# Mutating an antibody against a Cyclobacteriaceae nucleotidyltransferase

The starting design is an antibody Fv that sits across a helix and adjoining loops of its target, a predicted nucleotidyltransferase from Cyclobacteriaceae. All structures and outcomes here are computed, with no experimental confirmation.

Target: MKTGLSKEVWNEITEVFEKFTKINQVILFGSRAMGNFREGSDIDLAVKGDHIVLKDLLDIEVALEDLELIYKIDLVDFNKINNPELQAHIDRVGMVVYSKKMNKIDTTSLKTS

Starting design: VH: QVQLVQSGAEVKKPGASVKVSCKASGYTFTSYFLHWVRQAPGQGLEWMGWINPLNGETNYTQMFQGRVTMTRDTSISTAYMEVSRLRSDDTAVYYCARGPAEPGSRGGLGVWGKGTTVTVSS VL: QSALTQPPSASGSPGQSVTISCTGTSSDIGRFRSVSWYQQHPGKAPKLMIYEVSKRPSGVPDRFSGSKSGNTASLTVSGLQAEDEADYYCSSKVGRAVKVFGGGTKLTVL

The two are predicted to dock like this:
């Protein structure tokens, strides 16, 4: 993936999401998904899952903060996006970076949904 | 080898400012936070703040808000910490430290400078 | 704002074990796994002994171990040696890379 982030960074992020069984997919969007990022660009993530509530998002944010990555991670619940331009953006350029599956094999082989 | 090399000792009068440098080597300067921690004589460690060398963002503990400025120059892999309006109780050893301990790890200031002694006396 | 409470001193004889506690809140130690421990000999910079609650950096002997339960983290030093006599500080995350330190514990090896 040409996201400007190493495999190690993605592995740390996806390991966080593996601990949250409600999360079915994580989609990268924004400049890192479009390929026009700068070195310090944010990591913009949308989550899809079953019955995600505010507490789930807050718990995920705590776990991501605990990684102490130098990049800012912005997290949104895909099913609660009210902004049509944002939803269209994610639909157009979004890259699936994590999908829940029986056994993890390689997250880089996952298709965009 | 990973190193943080700090500038030399400083003697200042009350009301002056001091600027301490911290030159990083042996790693990618923009991949880790740089923290500043001070220690007054006979006292414990006191976290002052961090700088994100990637984008220049800073975060200071409330006690130092308005008196401390942290900056960096990525072209020479160097961070700076400046304390203004010095008081005698700012006399301390000032450390820079890199965190987290490993990329993607949860905390740990794994690499420390040797410290810069700042003495504030009249 | 120094929310982490450590005993001011601890002691043990060579070969014994000593445990140093570090008590915080549900907003720091209770919330994050970014607990770390530092050893400081007189006149020296702190040295990282434990990070991520229980991990040891390369070169730190396995007689140093860490744990946490609820809002309290613990550093255990087993097989005490004379060079273990030092000050020990705990630290925890309280926000994005924001740290807080405990007040320190002076460990004396009798």
């Amino acid at each position: 993936m040409k996201t400007g982030l190493s495999k190690e960074v993605w592995n740390e992020i996806t390991e966080v999401f593996e601990k949250f069984t409600k999360i079915n997919q994580v989609i990268l969007f924004g400049s890192r998904a479009m390929g026009n990022f700068r070195e310090g660009s944010d990591i913009d993530l949308a989550v899809k899952g079953d019955h995600i509530v505010l507490k789930d998002l807050l718990d995920i944010e705590v776990a991501l903060e605990d990684l102490e990555l130098i990049y800012k991670i912005d997290l949104v619940d895909f099913n609660k996006i009210n902004n049509p331009e944002l939803q269209a953006h994610i639909d157009r350029v979004g890259m699936v970076v994590y999908s829940k599956k029986m056994n993890k094999i390689d997250t880089t082989s996952l298709k965009t949904s | 080898q990973v190193q943080l090399v700090q500038s030399g000792a400083e003697v200042k009068k009350p009301g002056a400012s001091v600027k301490v440098s911290c030159k990083a080597s042996g790693y990618t300067f923009t991949s880790y936070f740089l923290h500043w921690v001070r220690q007054a004589p006979g006292q414990g460690l006191e976290w002052m703040g961090w700088i994100n060398p990637l984008n220049g963002e800073t975060n200071y503990t409330q006690m130092f808000q308005g008196r401390v400025t942290m900056t960096r120059d990525t072209s020479i892999s160097t961070a700076y910490m400046e304390v203004s309006r010095l008081r005698s109780d700012d006399t301390a050893v000032y450390y820079c430290a890199r965190g987290p301990a490993e990329p993607g790890s949860r905390g740990g200031l794994g690499v420390w400078g040797k410290g810069t002694t700042v003495t504030v006396s009249s | 704002q120094s929310a982490l409470t450590q005993p001011p001193s601890a002691s043990g004889s060579p070969g014994q074990s000593v445990t140093i506690s570090c008590t915080g809140t549900s907003s720091d130690i209770g919330r994050f796994r970014s607990v770390s421990w530092y050893q400081q000999h007189p006149g020296k910079a702190p040295k990282l002994m434990i990070y991520e609650v229980s991990k040891r950096p390369s070169g730190v002997p396995d007689r140093f171990s860490g744990s946490k339960s609820g809002n309290t983290a613990s550093l255990t030093v087993s097989g005490l040696q004379a060079e273990d006599e030092a000050d020990y500080y705990c630290s925890s995350k309280v926000g994005r890379a924001v740290k807080v330190f405990g007040g320190g514990t002076k460990l004396t090896v009798l």

Antibody residues are marked heavy or light and numbered sequentially along each chain. Heavy F33, N52 and L54 gather around target I70. Nearby, heavy R106 and light K99 form salt bridges with target D66 and E68, respectively. This design is the reference until a mutant beats it.

1. Would heavy P53Y be worth keeping? Result: no, predicted binding declines. The proline grazes target I70, whereas tyrosine finds no steady partner. Neighboring heavy N52 loses its hydrogen bond to I70 and heavy L54 loses some packing, suggesting that proline helps shape this loop.

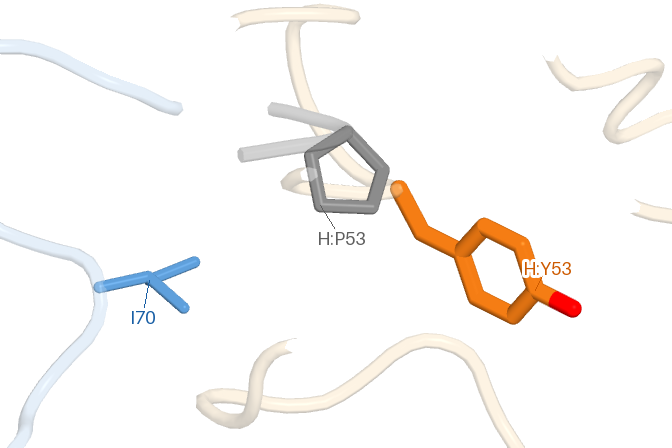
Heavy P53Y beside target I70, with the old side chain gray, the new one orange and target residues blue. The close-ups each come from a single predicted structure, whose polar contacts are dashed; the text goes by what most predictions agree on, which may be fewer bonds.

2. Only mutants that improve binding make the cut. Does heavy R106D qualify? Result: it doesn't; modelled binding goes down. The salt bridge to target D66 gives way to two neighboring negative charges, which probably repel, and the pose shifts.

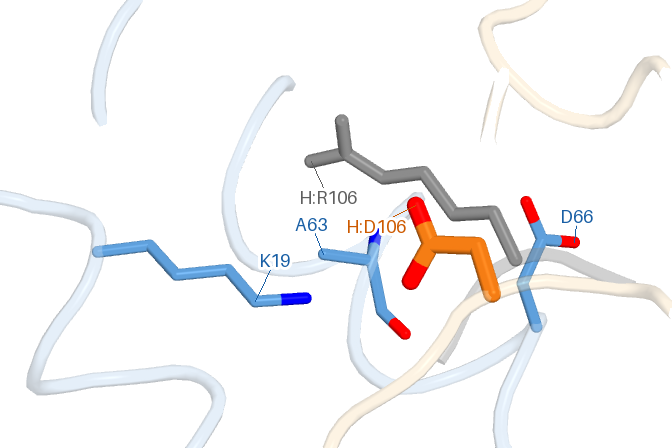
Heavy R106D near target K19, A63 and D66, with the old binder laid onto the new pose.

3. True or false: combining heavy L54Y, heavy G104Y and light R33Y changes binding very little? Result: false; predicted binding deteriorates. Heavy Y54 gains a hydrogen bond to target G40 but leaves Y71, and heavy Y104 rests against target E15. Light Y33 loses the backbone hydrogen bond to target D66. The pose also shifts, and no single mutation can be blamed.

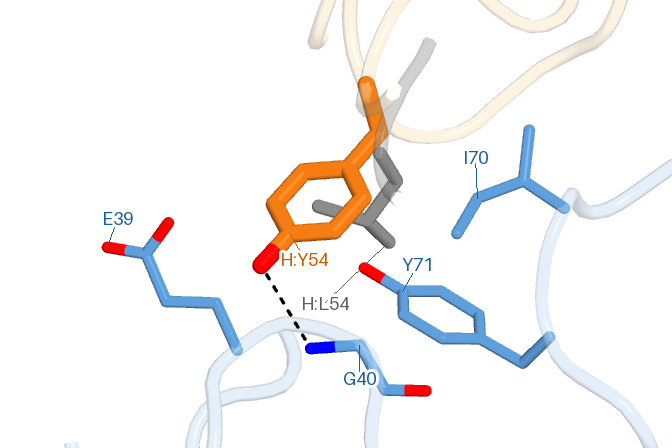
Heavy L54Y among target E39, G40, I70 and Y71.

4. Is heavy N52E worth adopting? Result: no, computed binding falls sharply. Asparagine lies against target I70 and hydrogen-bonds to its backbone, while the mutant has no reliable pose. Glutamate is longer, charged and unable to donate that bond, any of which may matter.

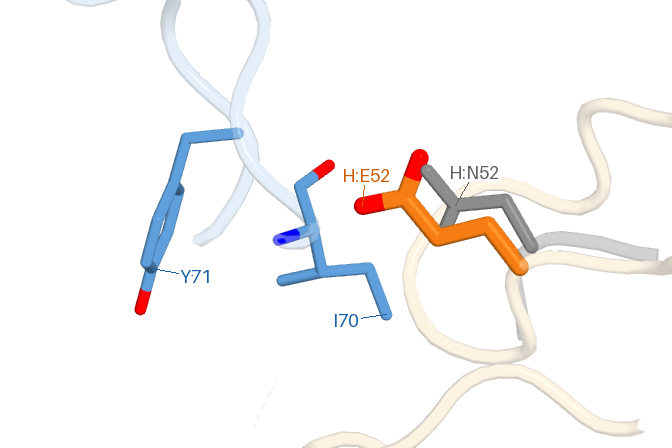
Heavy N52E laid onto the reference pose, beside target I70 and Y71.

5. Does heavy S31D qualify as an improvement? Result: it does; predicted binding rises, making this the reference. Serine only brushes target I70. In a shifted pose, aspartate touches target V9, hydrogen-bonds to Y71 and pairs backbones with I70, while heavy Y32 and F33 gain hydrogen bonds to target E12 and E68. Serine makes some of the same bonds in mutants 2 and 3, so those do not seem to require a charge.

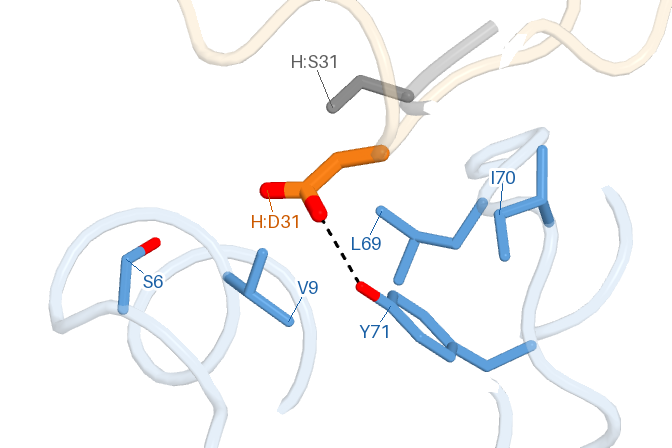
Heavy S31D with target V9, I70 and Y71.

6. True or false: heavy G107K, light E52I and light A97H together leave binding much the same? Result: false; modelled binding is far worse, with no dependable pose. In the reference, heavy G107 pairs backbones with target D66, light A97 skims target E68, and light E52 has no steady contact. Lysine may crowd that backbone pairing, but its effect is not isolated.

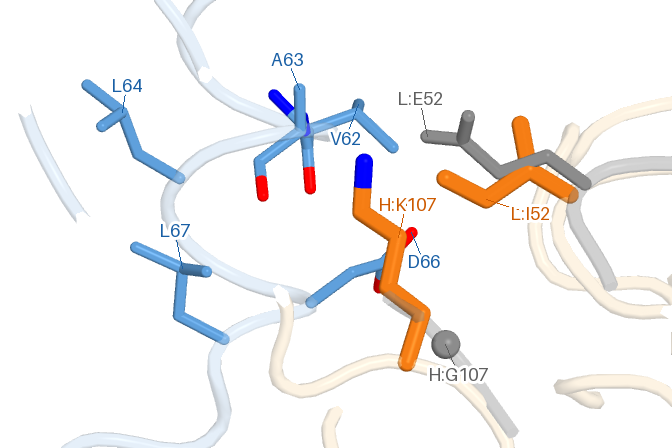
Heavy G107K and light E52I laid onto the reference pose, near target V62, A63, D66 and L67.

7. Would heavy Y32R be one to keep? Result: no, binding is expected to decline. Tyrosine lies against target E12 and L69 and hydrogen-bonds to E12. Arginine keeps the L69 contact, forms a salt bridge with E12 and bonds to the L67 backbone. That looks attractive, so the contacts do not readily explain the decline.

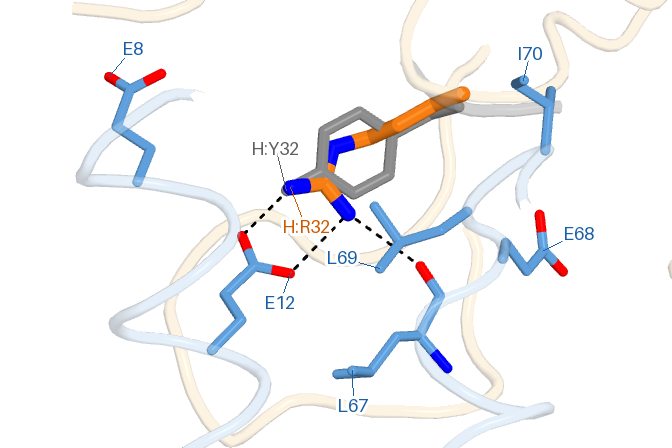
Heavy Y32R with target E12, L67 and L69.

8. Does light R31Q earn a place? Result: it doesn't; predicted binding goes down. Neither residue touches the target steadily, yet packing is lost between heavy D31 and target Y71, and between light R96 and target E65. The effect looks indirect, perhaps from removing positive charge near an acidic surface.

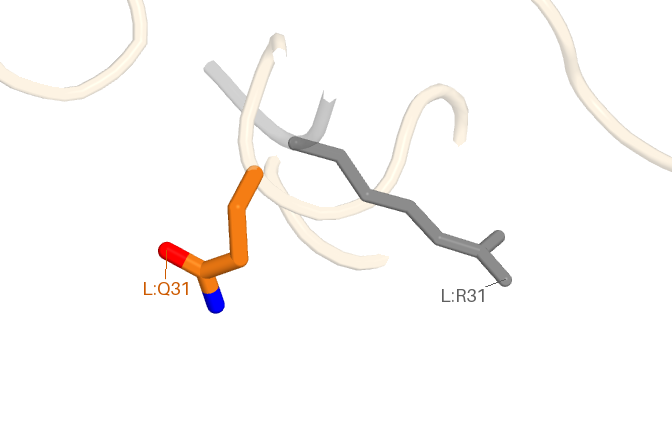
Light R31Q, with no target residue close enough to draw.

9. True or false: light S34G makes little difference? Result: false; computed binding deteriorates badly. Serine hydrogen-bonds to target D66, and with glycine no trustworthy pose emerges. Losing the hydroxyl or loosening the backbone could be responsible.

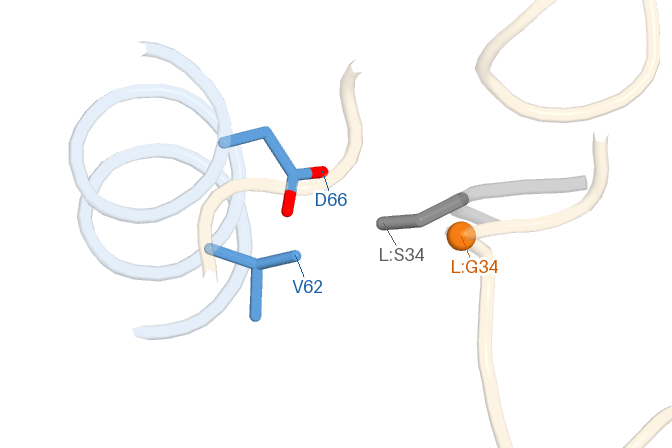
Light S34G laid onto the reference pose, near target V62 and D66.

10. Do heavy G26R, D31S and R106L together make the cut? Result: they do; predicted binding goes up, and all three enter the reference. Heavy R26 just reaches target E8, and the restored heavy S31 keeps the bonds to target I70 and Y71. Heavy L106 retains arginine's packing against target D66 and L67 and adds A63, plausibly a good nonpolar match. Elsewhere, heavy R98 gains a salt bridge to target E8, and heavy P100 and G104 engage target E12. Credit belongs to the set.

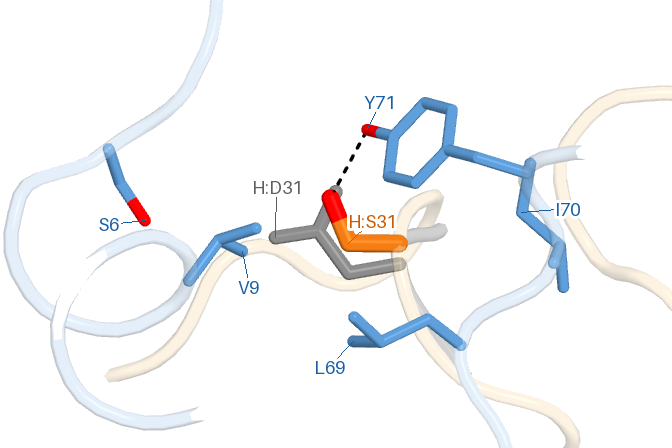
Heavy D31S with target V9, I70 and Y71.

11. Are heavy Y27R, heavy S105G and light R96K worth adopting together? Result: no, modelled binding drops steeply. Heavy 27 loses a faint contact with target E8, and heavy 105 has no steady contact either way. Light R96 rests on target E65 and bonds to the L69 backbone, while lysine does neither. Arginine's broad, hydrogen-bonding tip may matter, though it is not tested alone.

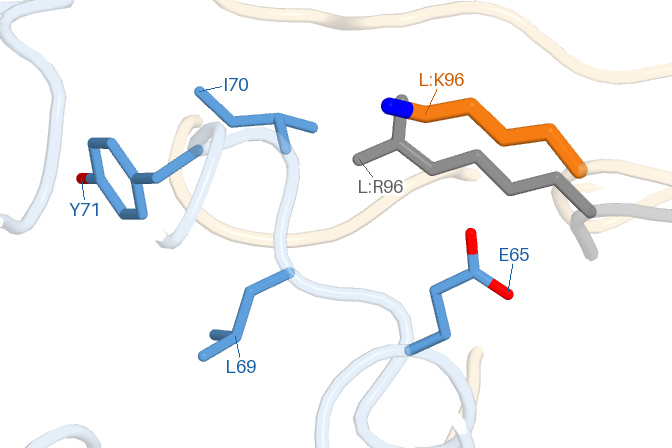
Light R96K with target E65, L69, I70 and Y71.

12. Does heavy L106W qualify? Result: it doesn't; predicted binding is far lower. Tryptophan leaves target D66 and reaches E15, V16 and K19, but heavy G104 loses its hydrogen bonds to target E12 and K19, and heavy P100 its packing against E12. The large ring seems to displace the surrounding loop.

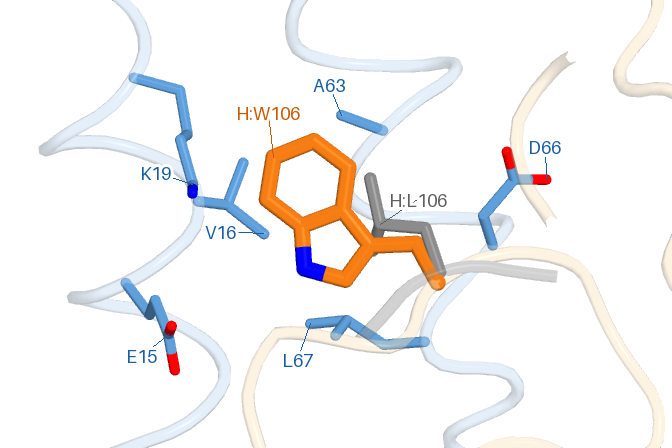
Heavy L106W among target E15, V16, K19, A63, D66 and L67.

13. True or false: heavy L54V hardly changes binding? Result: false; expected binding is much weaker. Both side chains touch target E39 and I70, so the contacts offer no explanation. The shorter valine may simply fit less snugly.

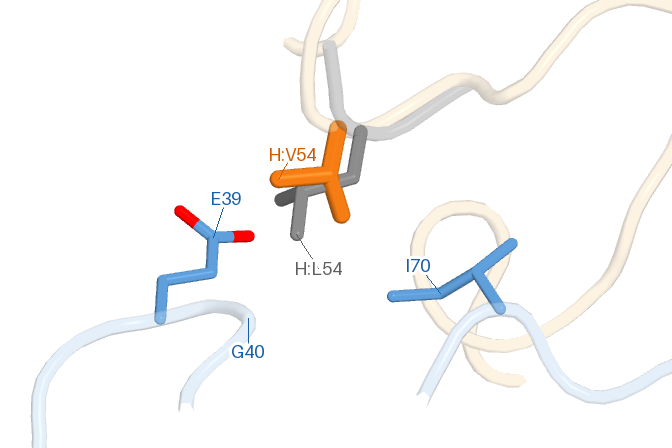
Heavy L54V beside target E39, G40 and I70.

14. Would heavy G99E be worth carrying forward? Result: no, predicted binding declines sharply. Glycine grazes target E68, whereas glutamate makes no steady contact and the antibody takes a different pose. Crowding and charge repulsion are both plausible causes.

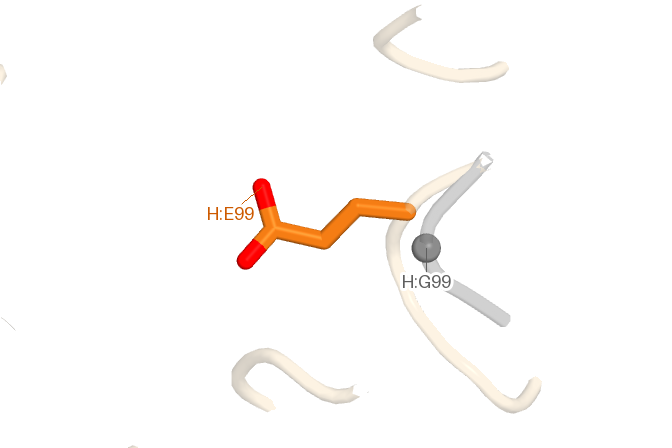
Heavy G99E, with the old binder laid onto the new pose and no target residue close enough to draw.

15. Does heavy P100M earn a place? Result: it does; computed binding goes up, and this becomes the reference. Proline lies against target E12 and L67, while methionine only brushes E12. Target E8 trades its salt bridge with heavy R98 for a hydrogen bond with heavy T28. The loop may settle more comfortably without proline, but the contacts leave the gain unexplained.

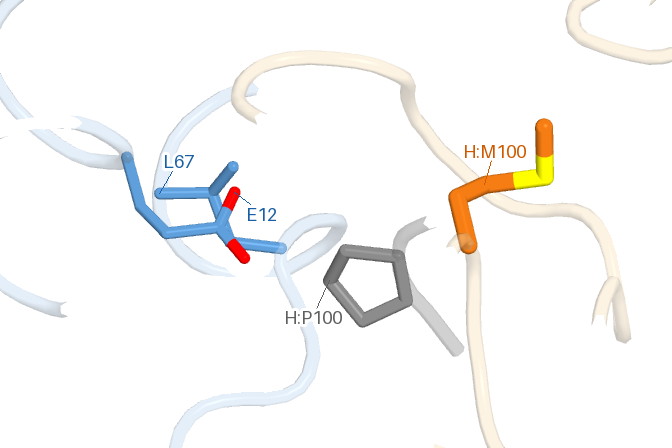
Heavy P100M with target E12 and L67.

The best design carries heavy G26R, P100M and R106L, with the light chain unchanged. It is predicted to bind far better than the start, through a confidently modelled interface.

Final design: VH: QVQLVQSGAEVKKPGASVKVSCKASRYTFTSYFLHWVRQAPGQGLEWMGWINPLNGETNYTQMFQGRVTMTRDTSISTAYMEVSRLRSDDTAVYYCARGMAEPGSLGGLGVWGKGTTVTVSS VL: QSALTQPPSASGSPGQSVTISCTGTSSDIGRFRSVSWYQQHPGKAPKLMIYEVSKRPSGVPDRFSGSKSGNTASLTVSGLQAEDEADYYCSSKVGRAVKVFGGGTKLTVL

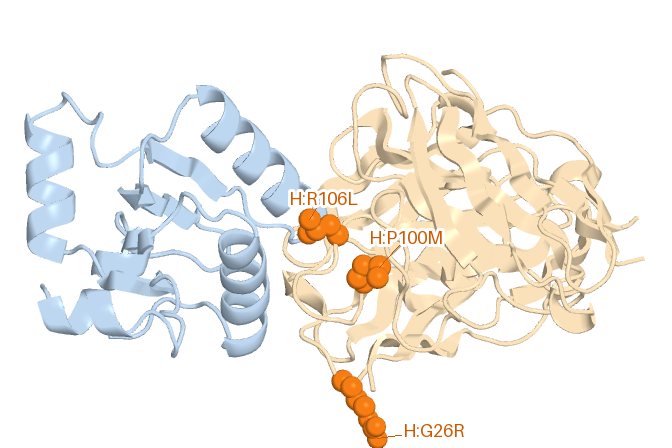
The final complex, with the target pale blue, the binder pale orange and side chains that differ from the start as orange spheres.

So what does this target want? The predictions favor a binder that follows target D66 through Y71 with backbone hydrogen bonds, here from heavy S31, F33 and G107. They favor tyrosine at heavy 32 against target E12 and L69, and asparagine, proline and leucine at heavy 52 to 54 beside target I70. Light K93, R96 and K99 supply positive charge around target E65, D66 and E68. Methionine is preferred to proline at heavy 100, and leucine to tryptophan at heavy 106.

The predictions argue against acids at heavy 52, 99 and 106, and against trimming heavy L54 or light S34. They also advise caution about chasing contacts: an added salt bridge or a larger ring can accompany weaker modelled binding.